Student: The target is an Enterobacteriaceae transcriptional regulator with an XRE-family HTH domain: MNFGKRLQQAINELGISQAELGRRVGAKAQSVNGWCSAGILPRAEILEQLPAATGRPLYWFFMTDEDELALSKGYSALPDLTEDQKRMLMLYDMLLPNDRENMLRIYQNRIDEMKAWAEKHVIGKV

The starting design is a 79-residue minibinder: ESLHASDFTPEELTRFLYLYPIYKDEILELIRQFKATNSPTEKDKAFRKIIKIFREIAGDNPKALKYLVRTVLRMLVAQ

In silico complex, binder last:
């Protein structure tokens, strides 16, 4: 029902073509286009490969925006968080474990860069 | 969207009506498992098992599969 829109969204977010997604899951570009535009569901073996190919859990592809909102309300029991913090936690929890670790490494590297800049400017205080 | 008896062949309908009661308790337990975790990996393990059961129930009927998936997903995300 919402599968085709979600598949195209995942392709766009990755910055890849439908042909490249097809190569990742073993399908021709015209099959991927049929899934995206006509709402045709791929076969079981293709569905099972989508999480690895896109970094999104399989259930995400079947969610509407309303479903995603309802799922995020389960996280709203975390007090004193801003809306962007709640969204960040929801998105983090939707990542597969390997992608979670990659994102944490990216954040840590950015913080380490900021610390190095601060040390440089403190040392060079003029 | 609703599912009508006319959306099935007689064999598909017989398969659906026979298998659903057999799997009902397993489906309910998988729904509970999905809701009980905040891990997308564990949620997705439960969801994949649900999809496997639905393909067994729906056979090669894509409308039946889409209906079952849509229906269960509303249950999975409901409070």
């Amino acid at each position: 029902m919402n599968f085709g829109k979600r598949l195209q969204q995942a392709i766009n977010e990755l910055g890849i073509s439908q042909a490249e997604l097809g190569r990742r899951v073993g399908a021709k570009a015209q099959s991927v286009n049929g899934w995206c535009s006509a709402g045709i569901l791929p076969r079981a073996e293709i569905l099972e490969q989508l999480p690895a190919a896109t970094g999104r859990p399989l259930y995400w592809f079947f969610m509407t925006d309303e479903d995603e909102l309802a799922l995020s309300k389960g996280y709203s029991a975390l007090p004193d968080l801003t809306e962007d913090q709640k969204r960040m936690l929801m998105l983090y929890d939707m990542l597969l474990p390997n992608d979670r670790e990659n994102m944490l490494r990216i954040y840590q590297n950015r913080i380490d860069e900021m610390k190095a800049w601060a040390e440089k400017h403190v040392i060079g205080k003029v | 969207e609703s599912l009508h008896a006319s959306d099935f062949t007689p064999e598909e309908l017989t398969r659906f009506l026979y298998l659903y009661p057999i799997y009902k308790d397993e489906i309910l337990e998988l729904i509970r498992q999905f809701k009980a975790t905040n891990s997308p990996t564990e949620k997705d393990k439960a969801f994949r098992k649900i999809i496997k059961i639905f393909r067994e129930i729906a056979g090669d009927n894509p409308k039946a599969l889409k209906y079952l998936v849509r229906t269960v997903l509303r249950m999975l995300v409901a409070q």

How does it sit?

Tutor: All structures and outcomes here are computed, not measured. On binder helix 2, Phe47 lies against target Leu58, Tyr59 and Phe62, while Asp44 hydrogen-bonds to the nearby target backbone. Helix 3 runs past target Leu41, Phe62 and Asp67. This design is the reference until a mutant ranks higher and takes over; otherwise, replacements are dropped.

Student: What happens with binder Phe47 to Tyr, against target Leu58, Tyr59 and Phe62?

Tutor: It ranks lower, with no reliable placement. The added hydroxyl probably suits this hydrophobic patch poorly.

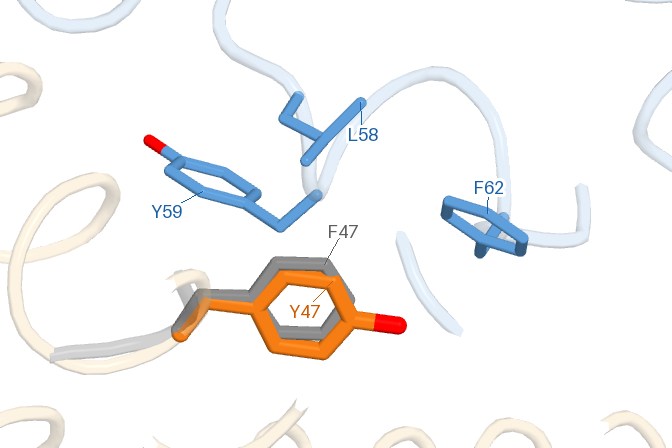
Phe47 to Tyr, old side chain gray and new orange, with target Leu58, Tyr59 and Phe62 in blue. Each close-up shows one of several predicted models, with close polar atoms joined by dashes; the text follows the consensus of the predictions, so the two can differ.

Student: And Lys43 to Ile with Asp44 to Tyr? Both original residues touch target Tyr59, and the aspartate also meets Pro57 and Leu58.

Tutor: That pair ranks far lower, and its pose is uncertain. Losing the aspartate's hydrogen bonds may contribute, but either replacement could be responsible.

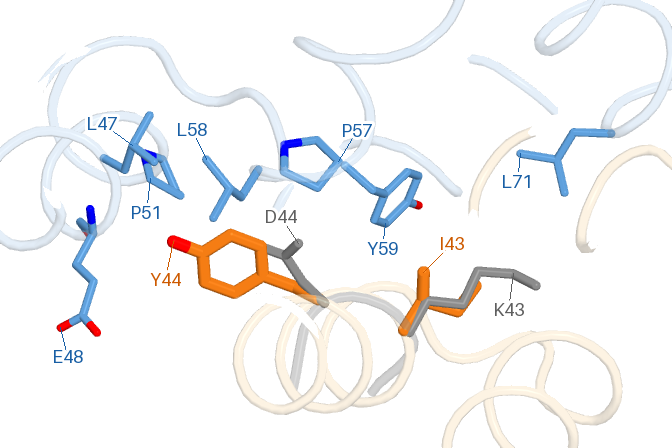
Lys43 to Ile and Asp44 to Tyr, near target Pro57, Leu58 and Tyr59.

Student: Binder Arg70 forms a salt bridge with target Asp67. What about Arg70 to Lys plus Lys43 to Leu?

Tutor: They are expected to reduce affinity sharply, and no dependable complex emerges. Position 70 stays positive, but its effect cannot be separated from that of 43.

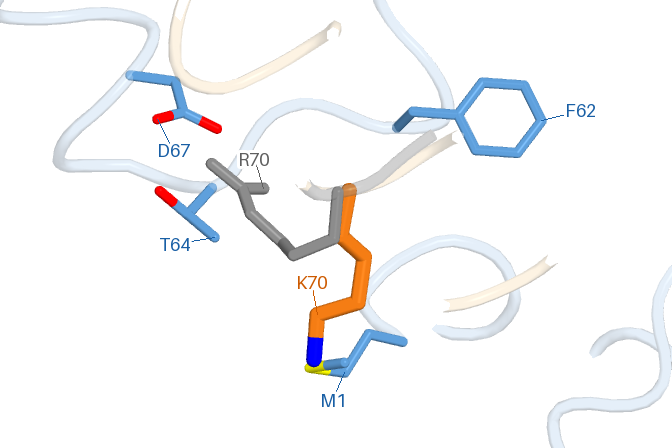
Arg70 to Lys, near target Phe62, Thr64 and Asp67.

Student: What about Lys43 to Phe alone, beside target Tyr59?

Tutor: It ranks far lower, without a trustworthy pose. Each mutant with a hydrophobic residue here fares badly, suggesting that lysine's charge or flexibility matters.

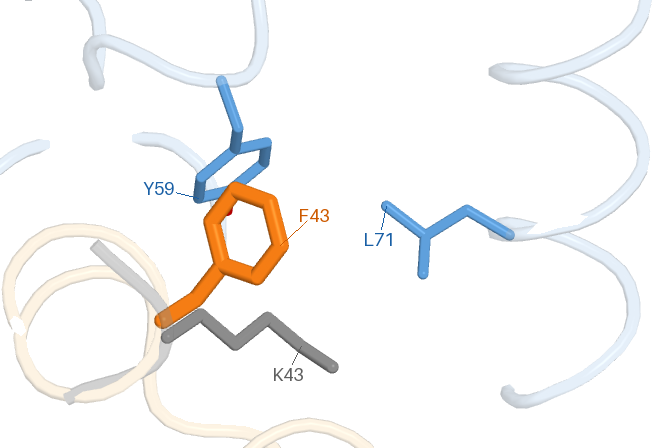
Lys43 to Phe, near target Tyr59 and Leu71.

Student: Binder Thr41 touches target Pro97. How does Thr41 to Arg with Lys43 to Ile fare?

Tutor: Much lower in rank, with placement unresolved. Losing the lysine may be enough, though the arginine is untested alone.

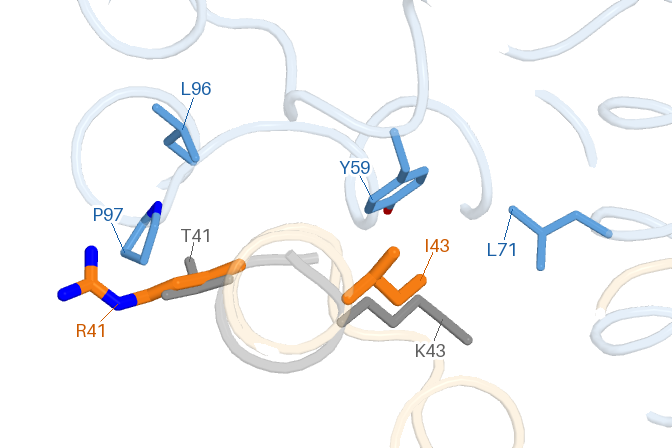
Thr41 to Arg and Lys43 to Ile, near target Tyr59 and Pro97.

Student: The binder's terminal Gln79 grazes target Ala70, Lys73 and Gly74. What about Gln79 to Phe?

Tutor: The rank is essentially unchanged. The ring reaches target Lys86 in a shifted pose, while binder Pro40 loses its contacts, perhaps offsetting any gain.

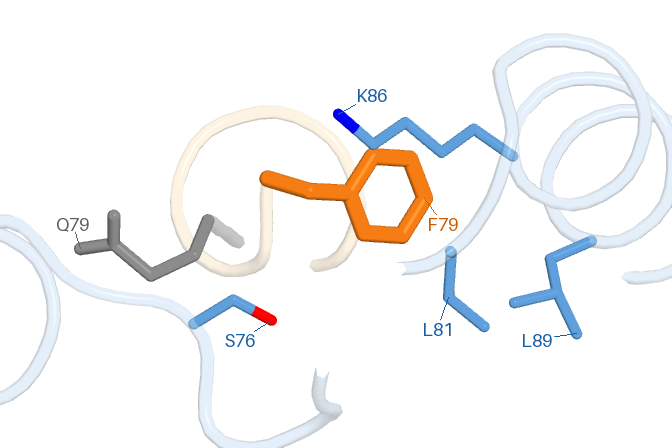
Gln79 to Phe, near target Leu81, Lys86 and Leu89.

Student: And Pro40 to Asn? That proline rests against target Asp93, Met94 and Arg100.

Tutor: Predicted affinity falls steeply, and the binder cannot be placed reliably. The previous mutant sheds those contacts without a net penalty, so proline's role in starting helix 2 may matter more.

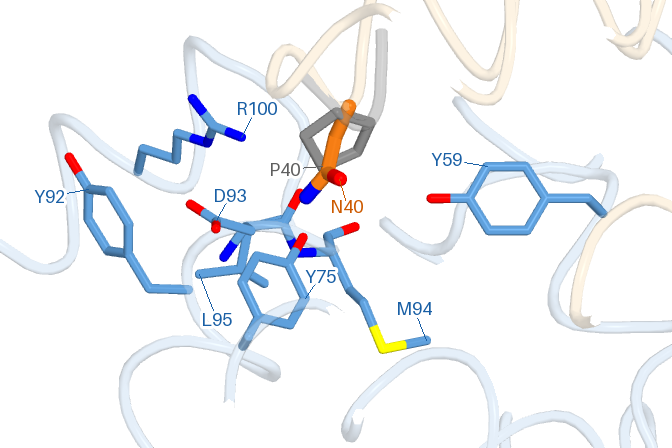
Pro40 to Asn, near target Asp93, Met94 and Arg100.

Student: Binder Pro62, in helix 3, has no consistent target contact. What does Pro62 to Gln do?

Tutor: It ranks higher and becomes the reference. Glutamine lies against target Leu41 and hydrogen-bonds to its backbone, plausibly securing that loop, although binder Pro40 again loses its contacts.

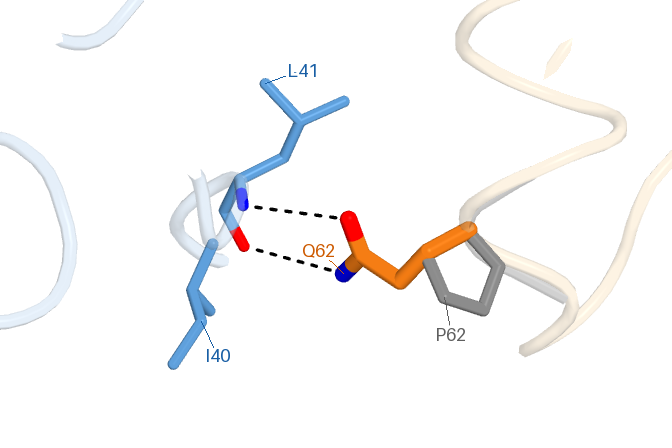
Pro62 to Gln, near target Ile40 and Leu41.

Student: What about Asp44 to Thr, where aspartate bonds to the backbone of target Leu58 and Tyr59?

Tutor: This is expected to reduce affinity. Threonine only brushes the site, and a new contact between binder Arg48 and target Glu48 apparently cannot make up for the missing hydrogen bonds.

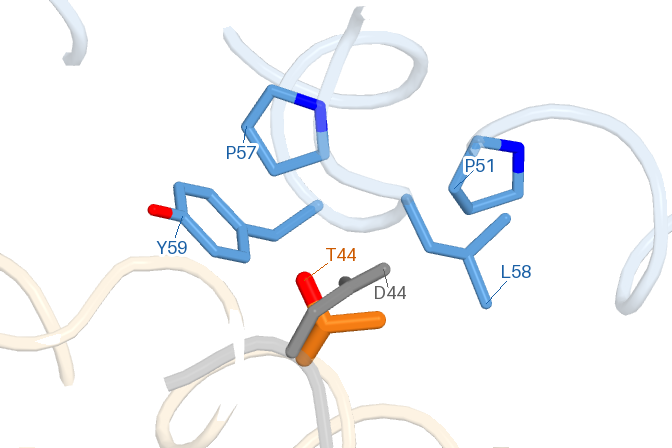
Asp44 to Thr, near target Pro57, Leu58 and Tyr59.

Student: In helix 2, binder Arg55 touches target Ala44 and hydrogen-bonds to the backbone of Pro42. What about Arg55 to Phe?

Tutor: It ranks far higher and is carried forward. The ring covers target Arg43, Ala44 and Leu47, suggesting that nonpolar packing is worth more here than the hydrogen bond. As the pose shifts, binder Arg48 meets target Leu58, and binder Leu65 leaves target Leu41.

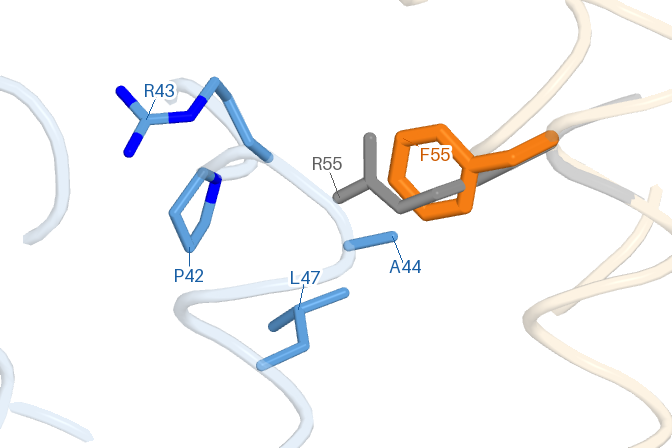
Arg55 to Phe, near target Arg43, Ala44 and Leu47.

Student: And Val69 to Ile, where helix 3 meets target Phe62?

Tutor: It ranks about level, so valine stays. The binder moves and isoleucine also reaches target Met1, with no evident benefit.

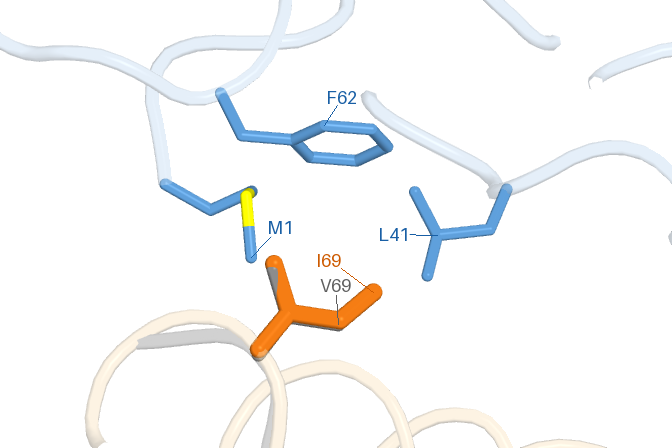
Val69 to Ile, near target Met1 and Phe62.

Student: How about Asp44 to Trp, against target Pro57, Leu58 and Tyr59?

Tutor: A large loss of affinity is expected, and no convincing pose remains. The bulky ring cannot accept hydrogen bonds as aspartate does, and probably crowds the target backbone.

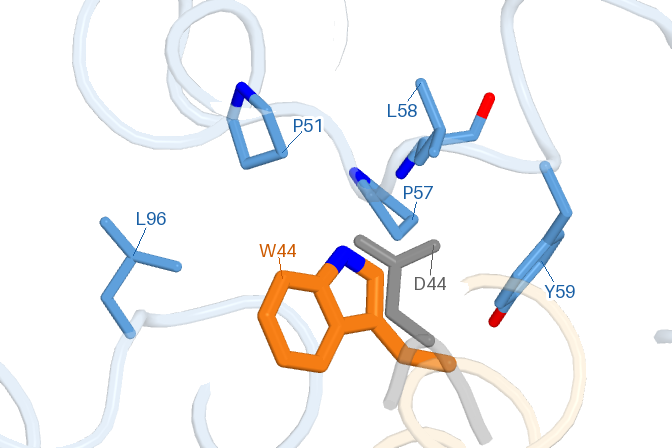
Asp44 to Trp, near target Pro57, Leu58 and Tyr59.

Student: What does Val69 to Met do at the contact with target Phe62?

Tutor: That mutant ranks lower. Like isoleucine, methionine adds target Met1 in a shifted pose, so the contacts don't explain the difference.

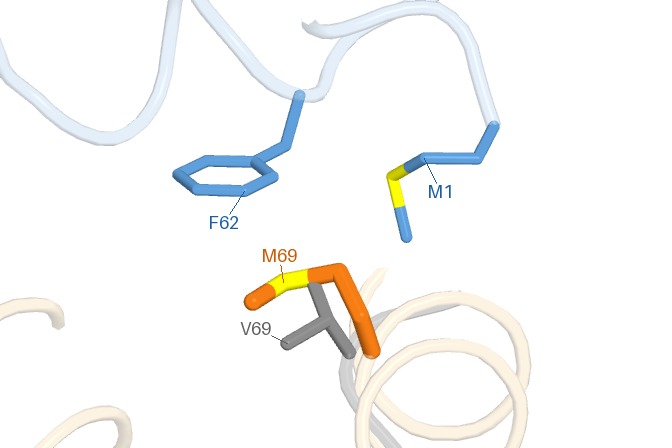
Val69 to Met, near target Met1 and Phe62.

Student: And Phe55 to Ile, where the ring covers target Arg43, Ala44 and Leu47?

Tutor: It is expected to reduce affinity. Isoleucine keeps only target Ala44, probably lacking the ring's reach, although binder Leu65 regains target Leu41.

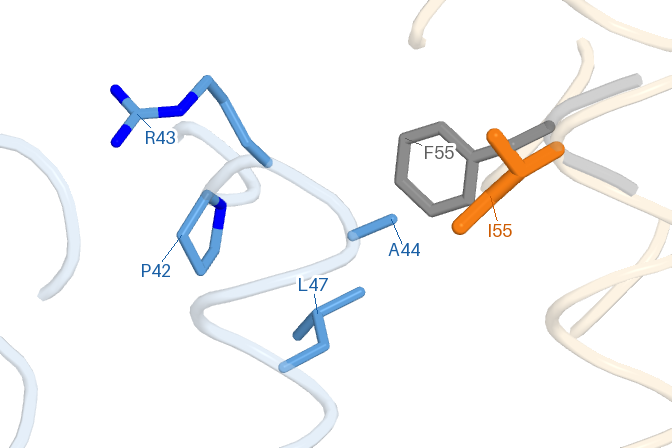
Phe55 to Ile, near target Arg43, Ala44 and Leu47.

Student: Binder Phe34, in helix 1, now touches target Tyr59 and Leu71, while binder Thr41 has no regular partner. What about Phe34 to Tyr with Thr41 to Met?

Tutor: Together they rank far lower, leaving the pose in doubt. Burying a hydroxyl could be costly, but neither replacement is isolated.

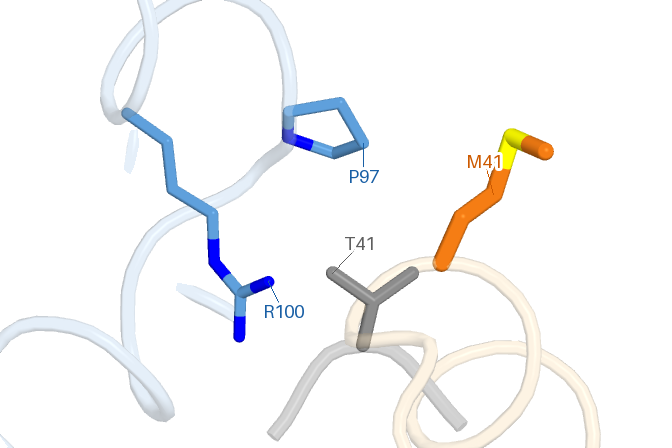
Thr41 to Met, near target Pro97 and Arg100.

Student: Binder Lys66 touches target Met1 and Leu41 and hydrogen-bonds to the backbone of Gly39. How does Lys66 to Phe compare?

Tutor: It ranks lower. The pose shifts, the ring adds target Phe3, and binder Leu65 regains target Leu41. The lost hydrogen bond or charge likely outweighs that extra packing.

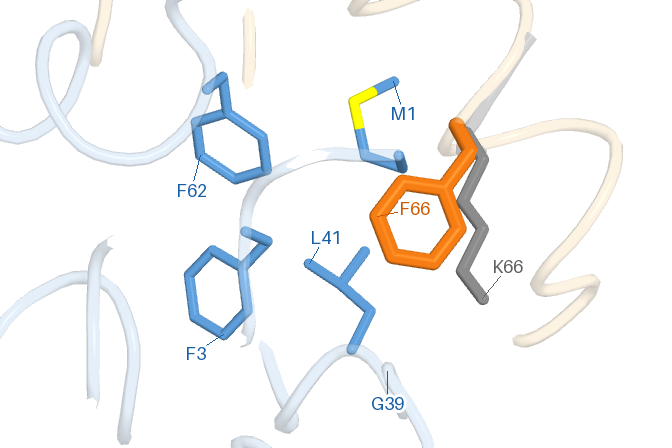
Lys66 to Phe, near target Met1, Phe3, Gly39 and Leu41.

Student: What about Phe47 to Leu, on the patch of target Leu58, Tyr59 and Phe62?

Tutor: The rank drops sharply, with no credible placement. Leucine is hydrophobic too, so the ring's size and shape seem important.

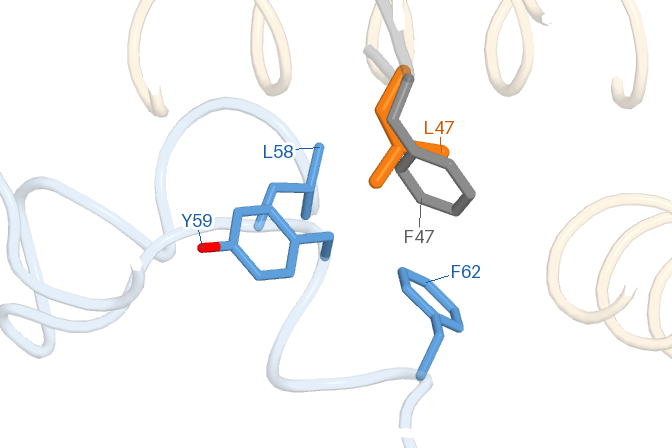
Phe47 to Leu, near target Leu58, Tyr59 and Phe62.

Student: And Pro40 to Val with Leu73 to Ile? The proline now touches target Tyr75 and Asp93, and the leucine target Phe62 and Met63.

Tutor: The pair is expected to enhance affinity and becomes the reference. In an adjusted pose, valine meets target Pro57, while isoleucine keeps leucine's partners and adds target Asp67. Either or both may improve the fit.

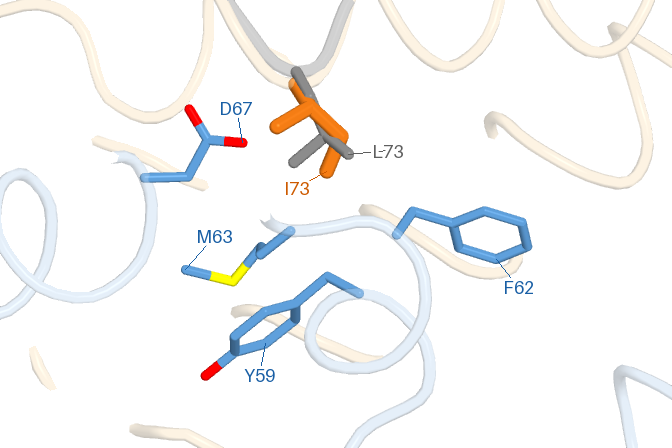
Leu73 to Ile, near target Phe62, Met63 and Asp67.

Student: What about Gln62 to Thr, where glutamine bonds to the backbone of target Leu41?

Tutor: It ranks lower. The binder shifts and threonine makes no lasting contact, presumably being too short to reach the loop.

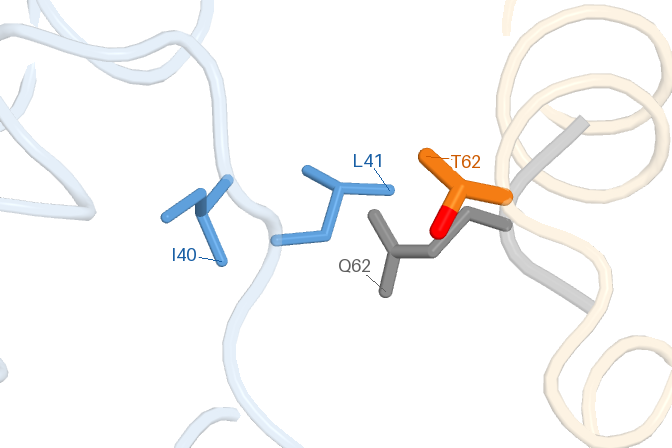
Gln62 to Thr, near target Ile40 and Leu41.

Student: Which design ranks highest overall?

Tutor: The one carrying Pro40 to Val, Arg55 to Phe, Pro62 to Gln and Leu73 to Ile: ESLHASDFTPEELTRFLYLYPIYKDEILELIRQFKATNSVTEKDKAFRKIIKIFFEIAGDNQKALKYLVRTVIRMLVAQ

It ranks far higher than the start, and its interface is predicted with confidence.

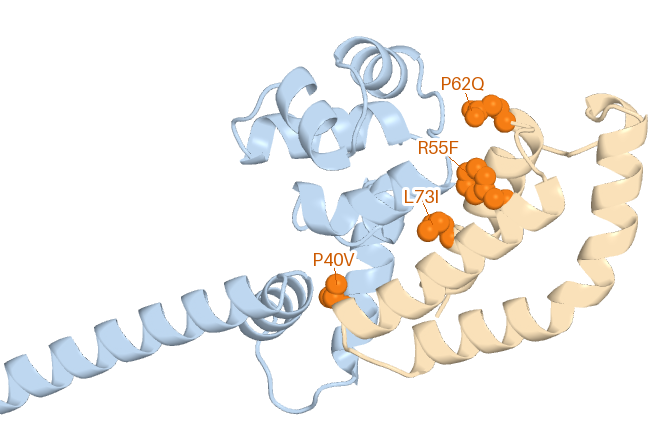
The final complex, target pale blue and binder pale orange, with side chains that differ from the start as orange spheres.

Student: So what does this target want from a binder?

Tutor: The predictions favor phenylalanine at binder positions 47 and 55, the first against target Leu58, Tyr59 and Phe62, the second across target Arg43, Ala44 and Leu47. They also favor polar side chains that reach the target's backbone: binder Asp44 to target Leu58 and Tyr59, binder Gln62 to target Leu41, and binder Lys66 to target Gly39.

Around these, they favor lysine at binder position 43 and valine or isoleucine at 69. Binder Val40 and Ile73 are supported only as a pair. Binder Phe34 and the Arg70 salt bridge persist, though neither is tested alone.

They argue against hydrophobic replacements at binder position 43, tyrosine or leucine at 47, asparagine at 40 and methionine at 69, and against giving up the hydrogen bonds at 44, 62 or 66.